# Shaping a minibinder for an ascorbate-specific EIIA protein

The target is the ascorbate-specific EIIA component of the phosphotransferase system of Facklamia hominis, or possibly one domain of it. Its site combines helices, loops and a little strand.

Target sequence: MSSFPIKIRFEDSSTNWQTAIRTASQSLLDENLITENYVDKMIQNVKDLGEYILLAPKIAMPHARPEDGSNTTAISFLKLKQAVPFDSGRLVSLFIVLATKNSEDHLELLAKVAQLIDSSEKIDQLIASKTPKDFLSLCQLFLQEEE

Starting 94-residue helical binder: SKEELIADIAARLPIAYRFAKGDENFKEIIEDMEKYIDKVSKDFPEARKILEEAIKELKKAKTRKEKLRIIKRAMKRIEKLNPKAKKLFKKFLQ

This is the structural model for those sequences.
Amino acid sequence: MSSFPIKIRFEDSSTNWQTAIRTASQSLLDENLITENYVDKMIQNVKDLGEYILLAPKIAMPHARPEDGSNTTAISFLKLKQAVPFDSGRLVSLFIVLATKNSEDHLELLAKVAQLIDSSEKIDQLIASKTPKDFLSLCQLFLQEEE
Amino acid sequence: SKEELIADIAARLPIAYRFAKGDENFKEIIEDMEKYIDKVSKDFPEARKILEEAIKELKKAKTRKEKLRIIKRAMKRIEKLNPKAKKLFKKFLQ
Repeated sequence: MSSFPIKIRFEDSSTNWQTAIRTASQSLLDENLITENYVDKMIQNVKDLGEYILLAPKIAMPHARPEDGSNTTAISFLKLKQAVPFDSGRLVSLFIVLATKNSEDHLELLAKVAQLIDSSEKIDQLIASKTPKDFLSLCQLFLQEEE
Repeated sequence: SKEELIADIAARLPIAYRFAKGDENFKEIIEDMEKYIDKVSKDFPEARKILEEAIKELKKAKTRKEKLRIIKRAMKRIEKLNPKAKKLFKKFLQ
């Protein structure tokens, strides 16, 4: 994780899942790590493919392809105090936006994300964290557990 | 690319492994894998076949031990096809 920009944002709520994806993307946009097209494509992918980004309970992992507007590799987290529903009624409290420059980096980030969310206990601890600093410390702890 | 989409589906295997220990959300994860595999795997028939076989077996599985064995076998088979998948599976194949 230390080799990629990591953005962490906490919000109380979001109007809908589309707005949540845009909010989760804002830090990456502000630093020009992704383009507006990348954000639009992430939202369109959910509309076209369905809720395939719902990787685990309470978790969404929005992403698009590098050619859609990512020339870097980065992760951005948005934690919501109030969960937001997707069309199915499934509730999400943590959005994990992946931006990657190639398929090898995508696989590496995906492995890290899977490790962070591979139990209800880990998910609940991440969601219950009080500050971005505490959230990051939990991420570091969980990534160390397999060593 | 389309490799990224198949990797997204395969990443559910290590997550499902942990949830199979008695987490009620296990069914939801398997149903999602089944729902999306047809959309994302046409270009990778060997990986698709492994995942489809695993999903079919998991839907019939009665015990947690059986589920864990099925998932672990699927991870090993995908790793043999694509050694880079080792990054996804390494701690679960110990």

All structures here are modeled, and every effect on binding is an estimate that no experiment has tested. Each trial makes one substitution in the incumbent, the best binder so far.

## Helix 1 and the facing surface

What does p.Ile15Val do to the starting binder?

Prediction: Binding is essentially unchanged, and Ile15 stays. Isoleucine packs against target Leu55, Ala114 and Ile117, whereas valine reaches only Ala114. A smaller hydrophobic side chain apparently suffices.

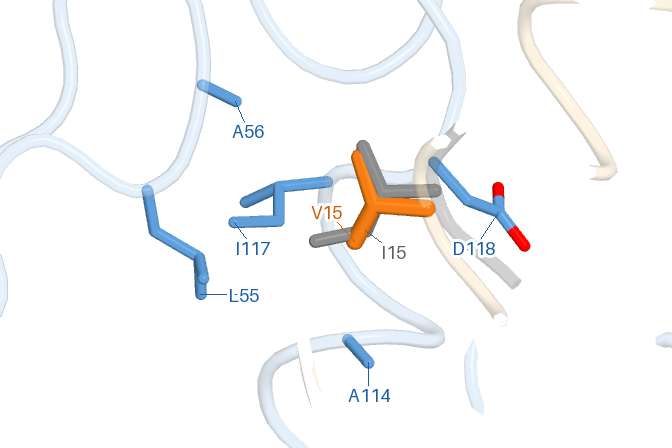
The p.Ile15Val substitution near target Leu55, Ala114 and Ile117, with the old side chain gray, the new one orange and target residues blue. Throughout, dashed lines are the polar contacts of just the one model drawn; a bond that most other predictions lack is treated as absent in the text.

What about p.Ile15Glu at the same position?

Prediction: This is a far poorer predicted binder, and Ile15 remains. The model no longer places the binder reliably. Since valine is tolerated, the likely problem is burying a charge among the target's nonpolar side chains.

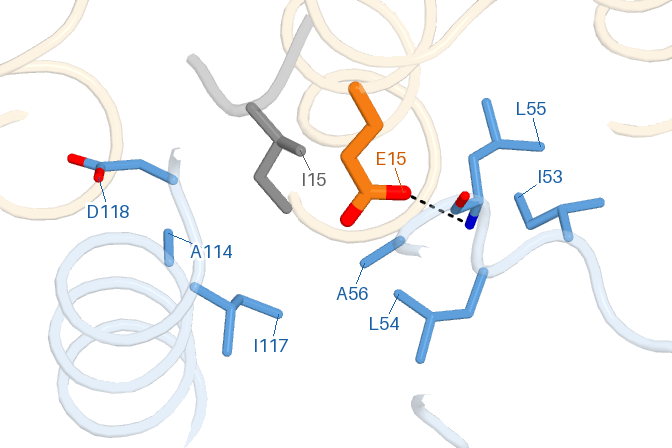
The p.Ile15Glu substitution near target Leu55, Ala114 and Ile117.

How does p.Ala11Asp, one turn earlier, fare?

Prediction: Predicted affinity decreases sharply, so Ala11 is kept. Alanine rests against target Leu110, while the aspartate variant has no dependable docked arrangement. A carboxylate here probably gives up water without finding a polar partner.

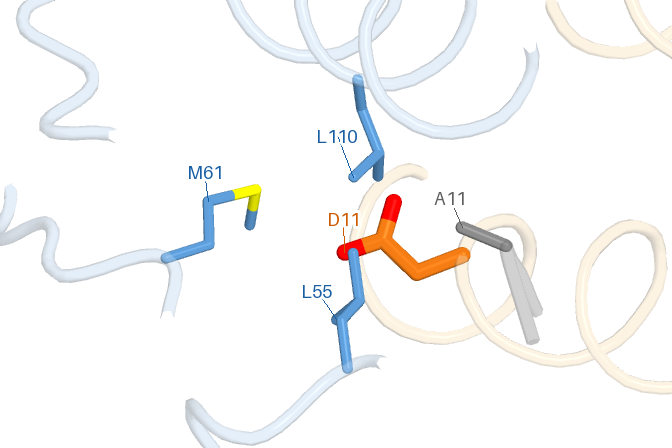
The p.Ala11Asp variant overlaid on the earlier design's pose, with target Leu55, Met61 and Leu110.

What follows from p.Phe19Asp, farther along the helix?

Prediction: The substitution is predicted to impair binding and is discarded. Phenylalanine covers target Pro57, Asp118 and Ser119; aspartate only grazes Pro57. Binder Leu88 also loses target Leu107. Lost ring packing, and perhaps repulsion from Asp118, could explain the decline.

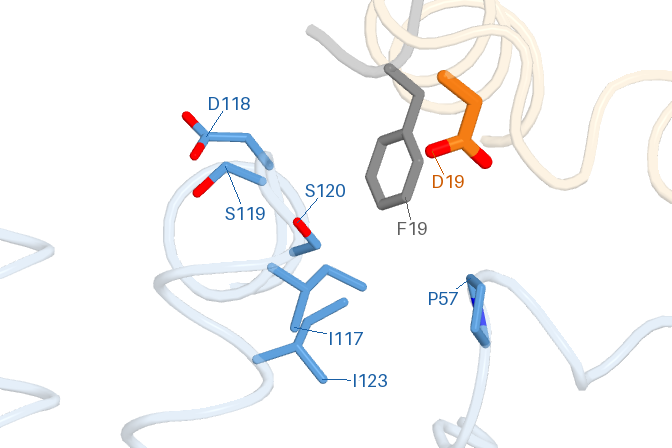
The p.Phe19Asp substitution near target Pro57, Asp118 and Ser119.

## Helix 5

What is the effect of p.Leu88Phe?

Prediction: It is computed to be favorable, and the variant becomes the incumbent. Both side chains pack against target Leu107, Leu110 and Ala111, but the larger ring may fill this hydrophobic patch more fully. Elsewhere, binder Lys35 gains a salt bridge to target Glu51.

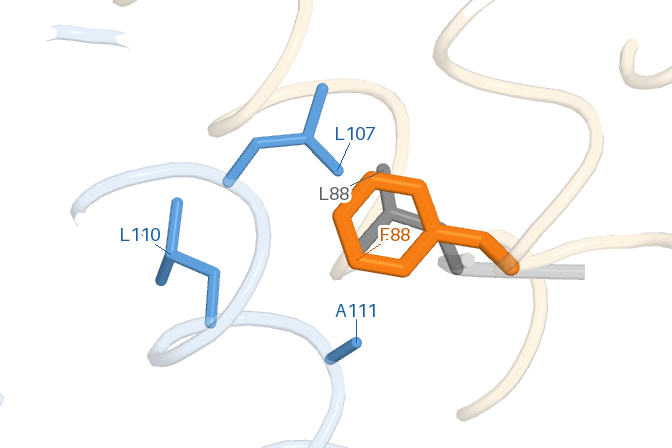
The p.Leu88Phe substitution beside target Leu107, Leu110 and Ala111.

How does p.Ala85Leu compare with this incumbent?

Prediction: Predicted affinity increases, and Leu85 is carried forward with Phe88. Like alanine, leucine only brushes target Leu107. However, binder Phe88 now reaches target Ala114, and binder Phe92 meets Ala114 and Gln115, although the Lys35 salt bridge is lost. The benefit may come from how helix 5 settles on the target.

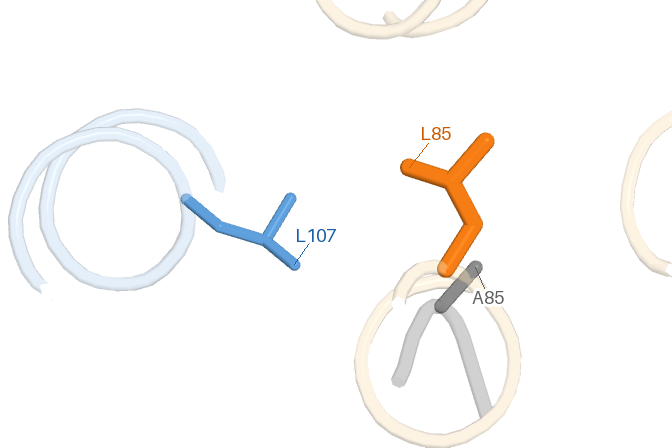
The p.Ala85Leu substitution near target Leu107.

## Along helix 1

What happens with p.Ala7Glu?

Prediction: The effect is computed to be neutral, and Ala7 stays. Alanine skims target Leu107 and Leu110; glutamate adds equally faint contact with Ser103 and His106. Binder Tyr36 gains target Gly50, while binder Glu4 loses Ser103. This position seems exposed enough to accept a charge.

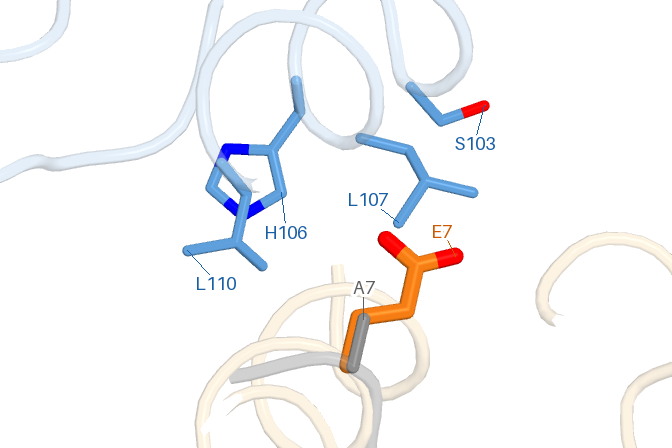
The p.Ala7Glu substitution near target Ser103, His106, Leu107 and Leu110.

What does p.Pro14Ala do in the middle of the helix?

Prediction: It is predicted to improve binding and joins the incumbent. Neither residue touches the target steadily, so direct contacts do not explain this. Proline lacks the backbone hydrogen that helices use for bonding, and alanine may allow a more regular helix. Binder Asp32 gains packing against target Leu54 and Leu55 and a hydrogen bond to the Ala56 backbone. Meanwhile, binder Phe88 loses target Ala114, and binder Phe92 loses target Asp118.

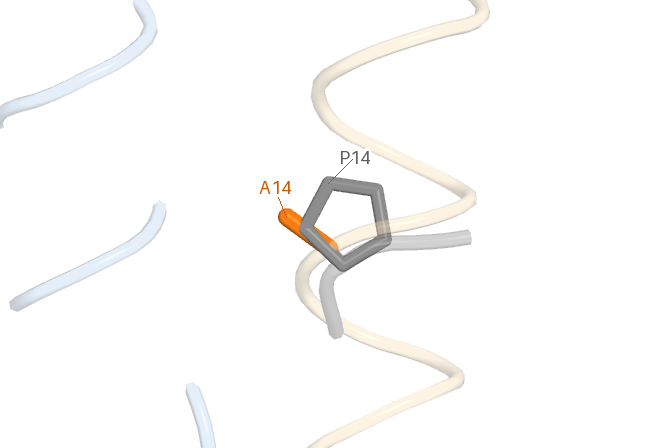
The p.Pro14Ala substitution, with no target residue close enough to draw.

## The loop and flanking helices

What comes of p.Asn25Tyr, in the loop after helix 1?

Prediction: Predicted affinity holds steady, leaving Asn25 in place. Asparagine packs against target Pro57 and hydrogen-bonds to Ser120. Tyrosine packs against both without that bond, plausibly an even trade.

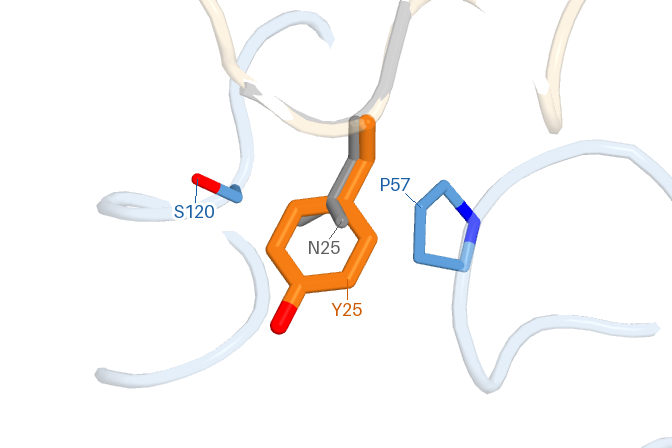
The p.Asn25Tyr substitution beside target Pro57 and Ser120.

How does the model treat p.Lys84Arg in helix 5?

Prediction: The variant is about as likely to bind, and Lys84 is retained. Lysine forms a salt bridge with target Glu104, while arginine packs against Glu104 and Leu107. The charge is conserved, and packing may offset the missing bridge.

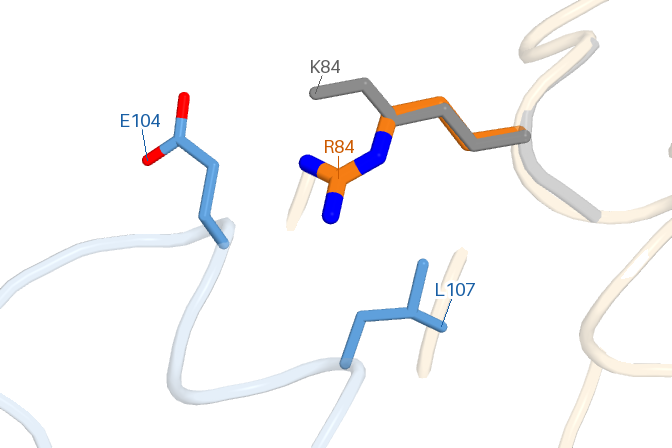
The p.Lys84Arg substitution beside target Glu104 and Leu107.

What about p.Lys39Val in helix 2?

Prediction: It is a comparable predicted binder, so the incumbent stands. Lysine lies against target Leu49, and valine touches both Leu49 and Tyr52. Either lysine's carbon chain or a short hydrophobic group seems adequate.

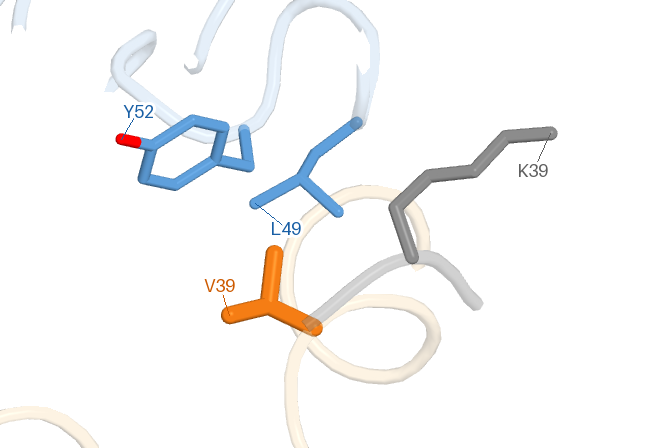
The p.Lys39Val substitution beside target Leu49 and Tyr52.

## The start of helix 1

What does p.Ala7Phe do?

Prediction: Binding hardly shifts, and Ala7 again stays. Alanine in this incumbent packs against target Leu107, and the ring extends to Ser103 and His106 as well. As with glutamate, extra reach brings no clear reward, suggesting a permissive edge position.

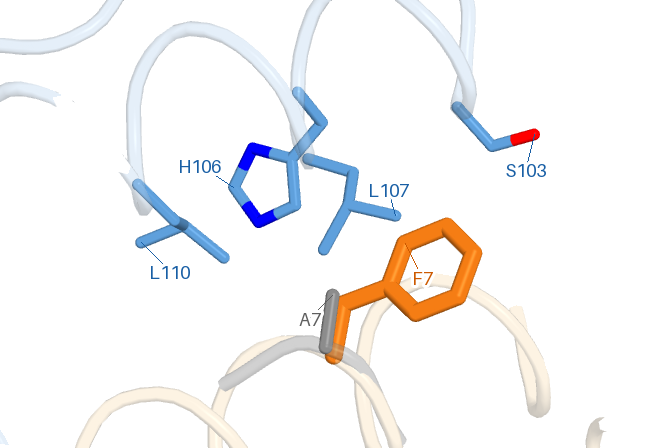
The p.Ala7Phe substitution near target Ser103, His106 and Leu107.

And p.Glu4Ala, a turn before it?

Prediction: Predicted affinity is little changed, and Glu4 is kept. Glutamate packs against target Ser103 and His106, which alanine scarcely reaches. That packing appears to contribute little.

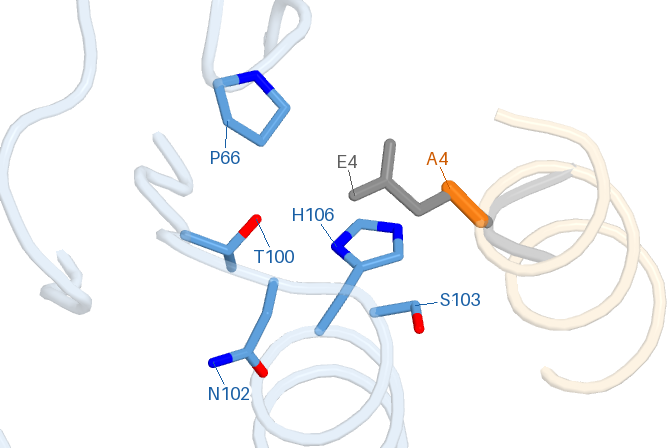
The p.Glu4Ala substitution near target Ser103 and His106.

## Facing the target's Tyr52–Ala56 stretch

What is the result of p.Asp32Asn in helix 2?

Prediction: The substitution is computed to be neutral and is not adopted. Aspartate packs against target Leu54 and Leu55, hydrogen-bonds to the Ala56 backbone and forms a salt bridge with Arg90. Asparagine keeps only the Leu54 packing and a hydrogen bond to Arg90. Binder Glu31 gains a salt bridge to Arg90, which may compensate.

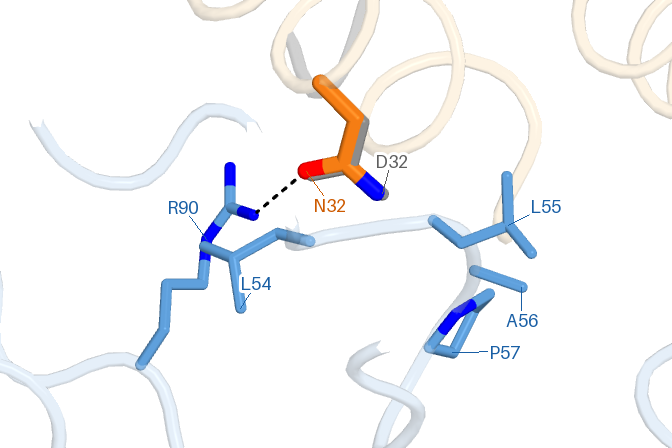
The p.Asp32Asn substitution near target Leu54, Leu55, Ala56 and Arg90.

How does p.Arg12Ser in helix 1 fare?

Prediction: The variant is less likely to bind, by the model, so Arg12 stays. Arginine hydrogen-bonds to the backbone of target Tyr52 and Leu54 and packs against Leu55. Serine, probably too short for those bonds, just brushes Leu55. Binder Glu24 replaces Asp23 in bonding to target Ser120, and binder Lys91 gains target Ala111, but these shifts apparently fall short of compensating.

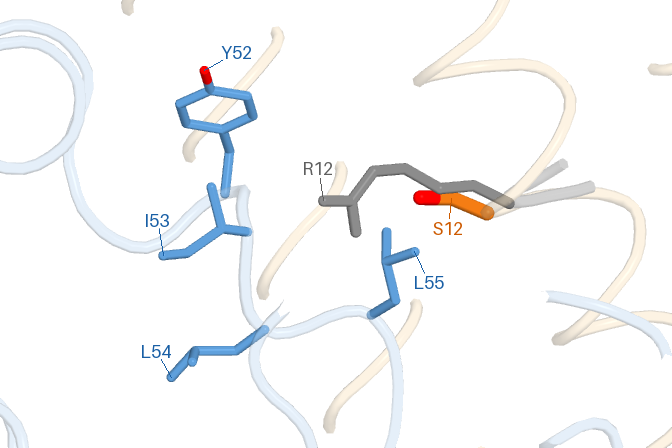
The p.Arg12Ser substitution near target Tyr52, Leu54 and Leu55.

## The whole interface

The best design carries p.Leu88Phe, p.Ala85Leu and p.Pro14Ala. It is a far better predicted binder than the starting design, with a confidently modeled interface.

Final sequence: SKEELIADIAARLAIAYRFAKGDENFKEIIEDMEKYIDKVSKDFPEARKILEEAIKELKKAKTRKEKLRIIKRAMKRIEKLNPKLKKFFKKFLQ

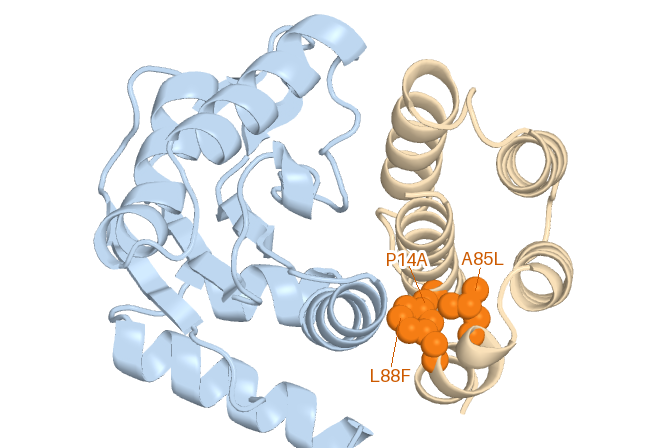
The final complex, with the target pale blue, the binder pale orange and side chains that differ from the start shown as orange spheres.

The predictions favor a nonpolar face on binder helix 1: Ala11 against target Leu110, isoleucine or valine at position 15 against target Ala114, and Phe19 over target Pro57. Beside these, they favor binder Arg12 for its reach to the target backbone. On helix 5 they prefer larger hydrophobic residues, Leu85 and Phe88, facing the target helix that bears Leu107. They also prefer alanine to proline at binder position 14, away from direct contact.

Binder positions 4, 7, 25, 32, 39 and 84 accept the alternatives tried without a clear predicted gain. The changes to avoid, by the model, are acidic side chains at binder positions 11, 15 and 19, and shortening binder Arg12 to serine.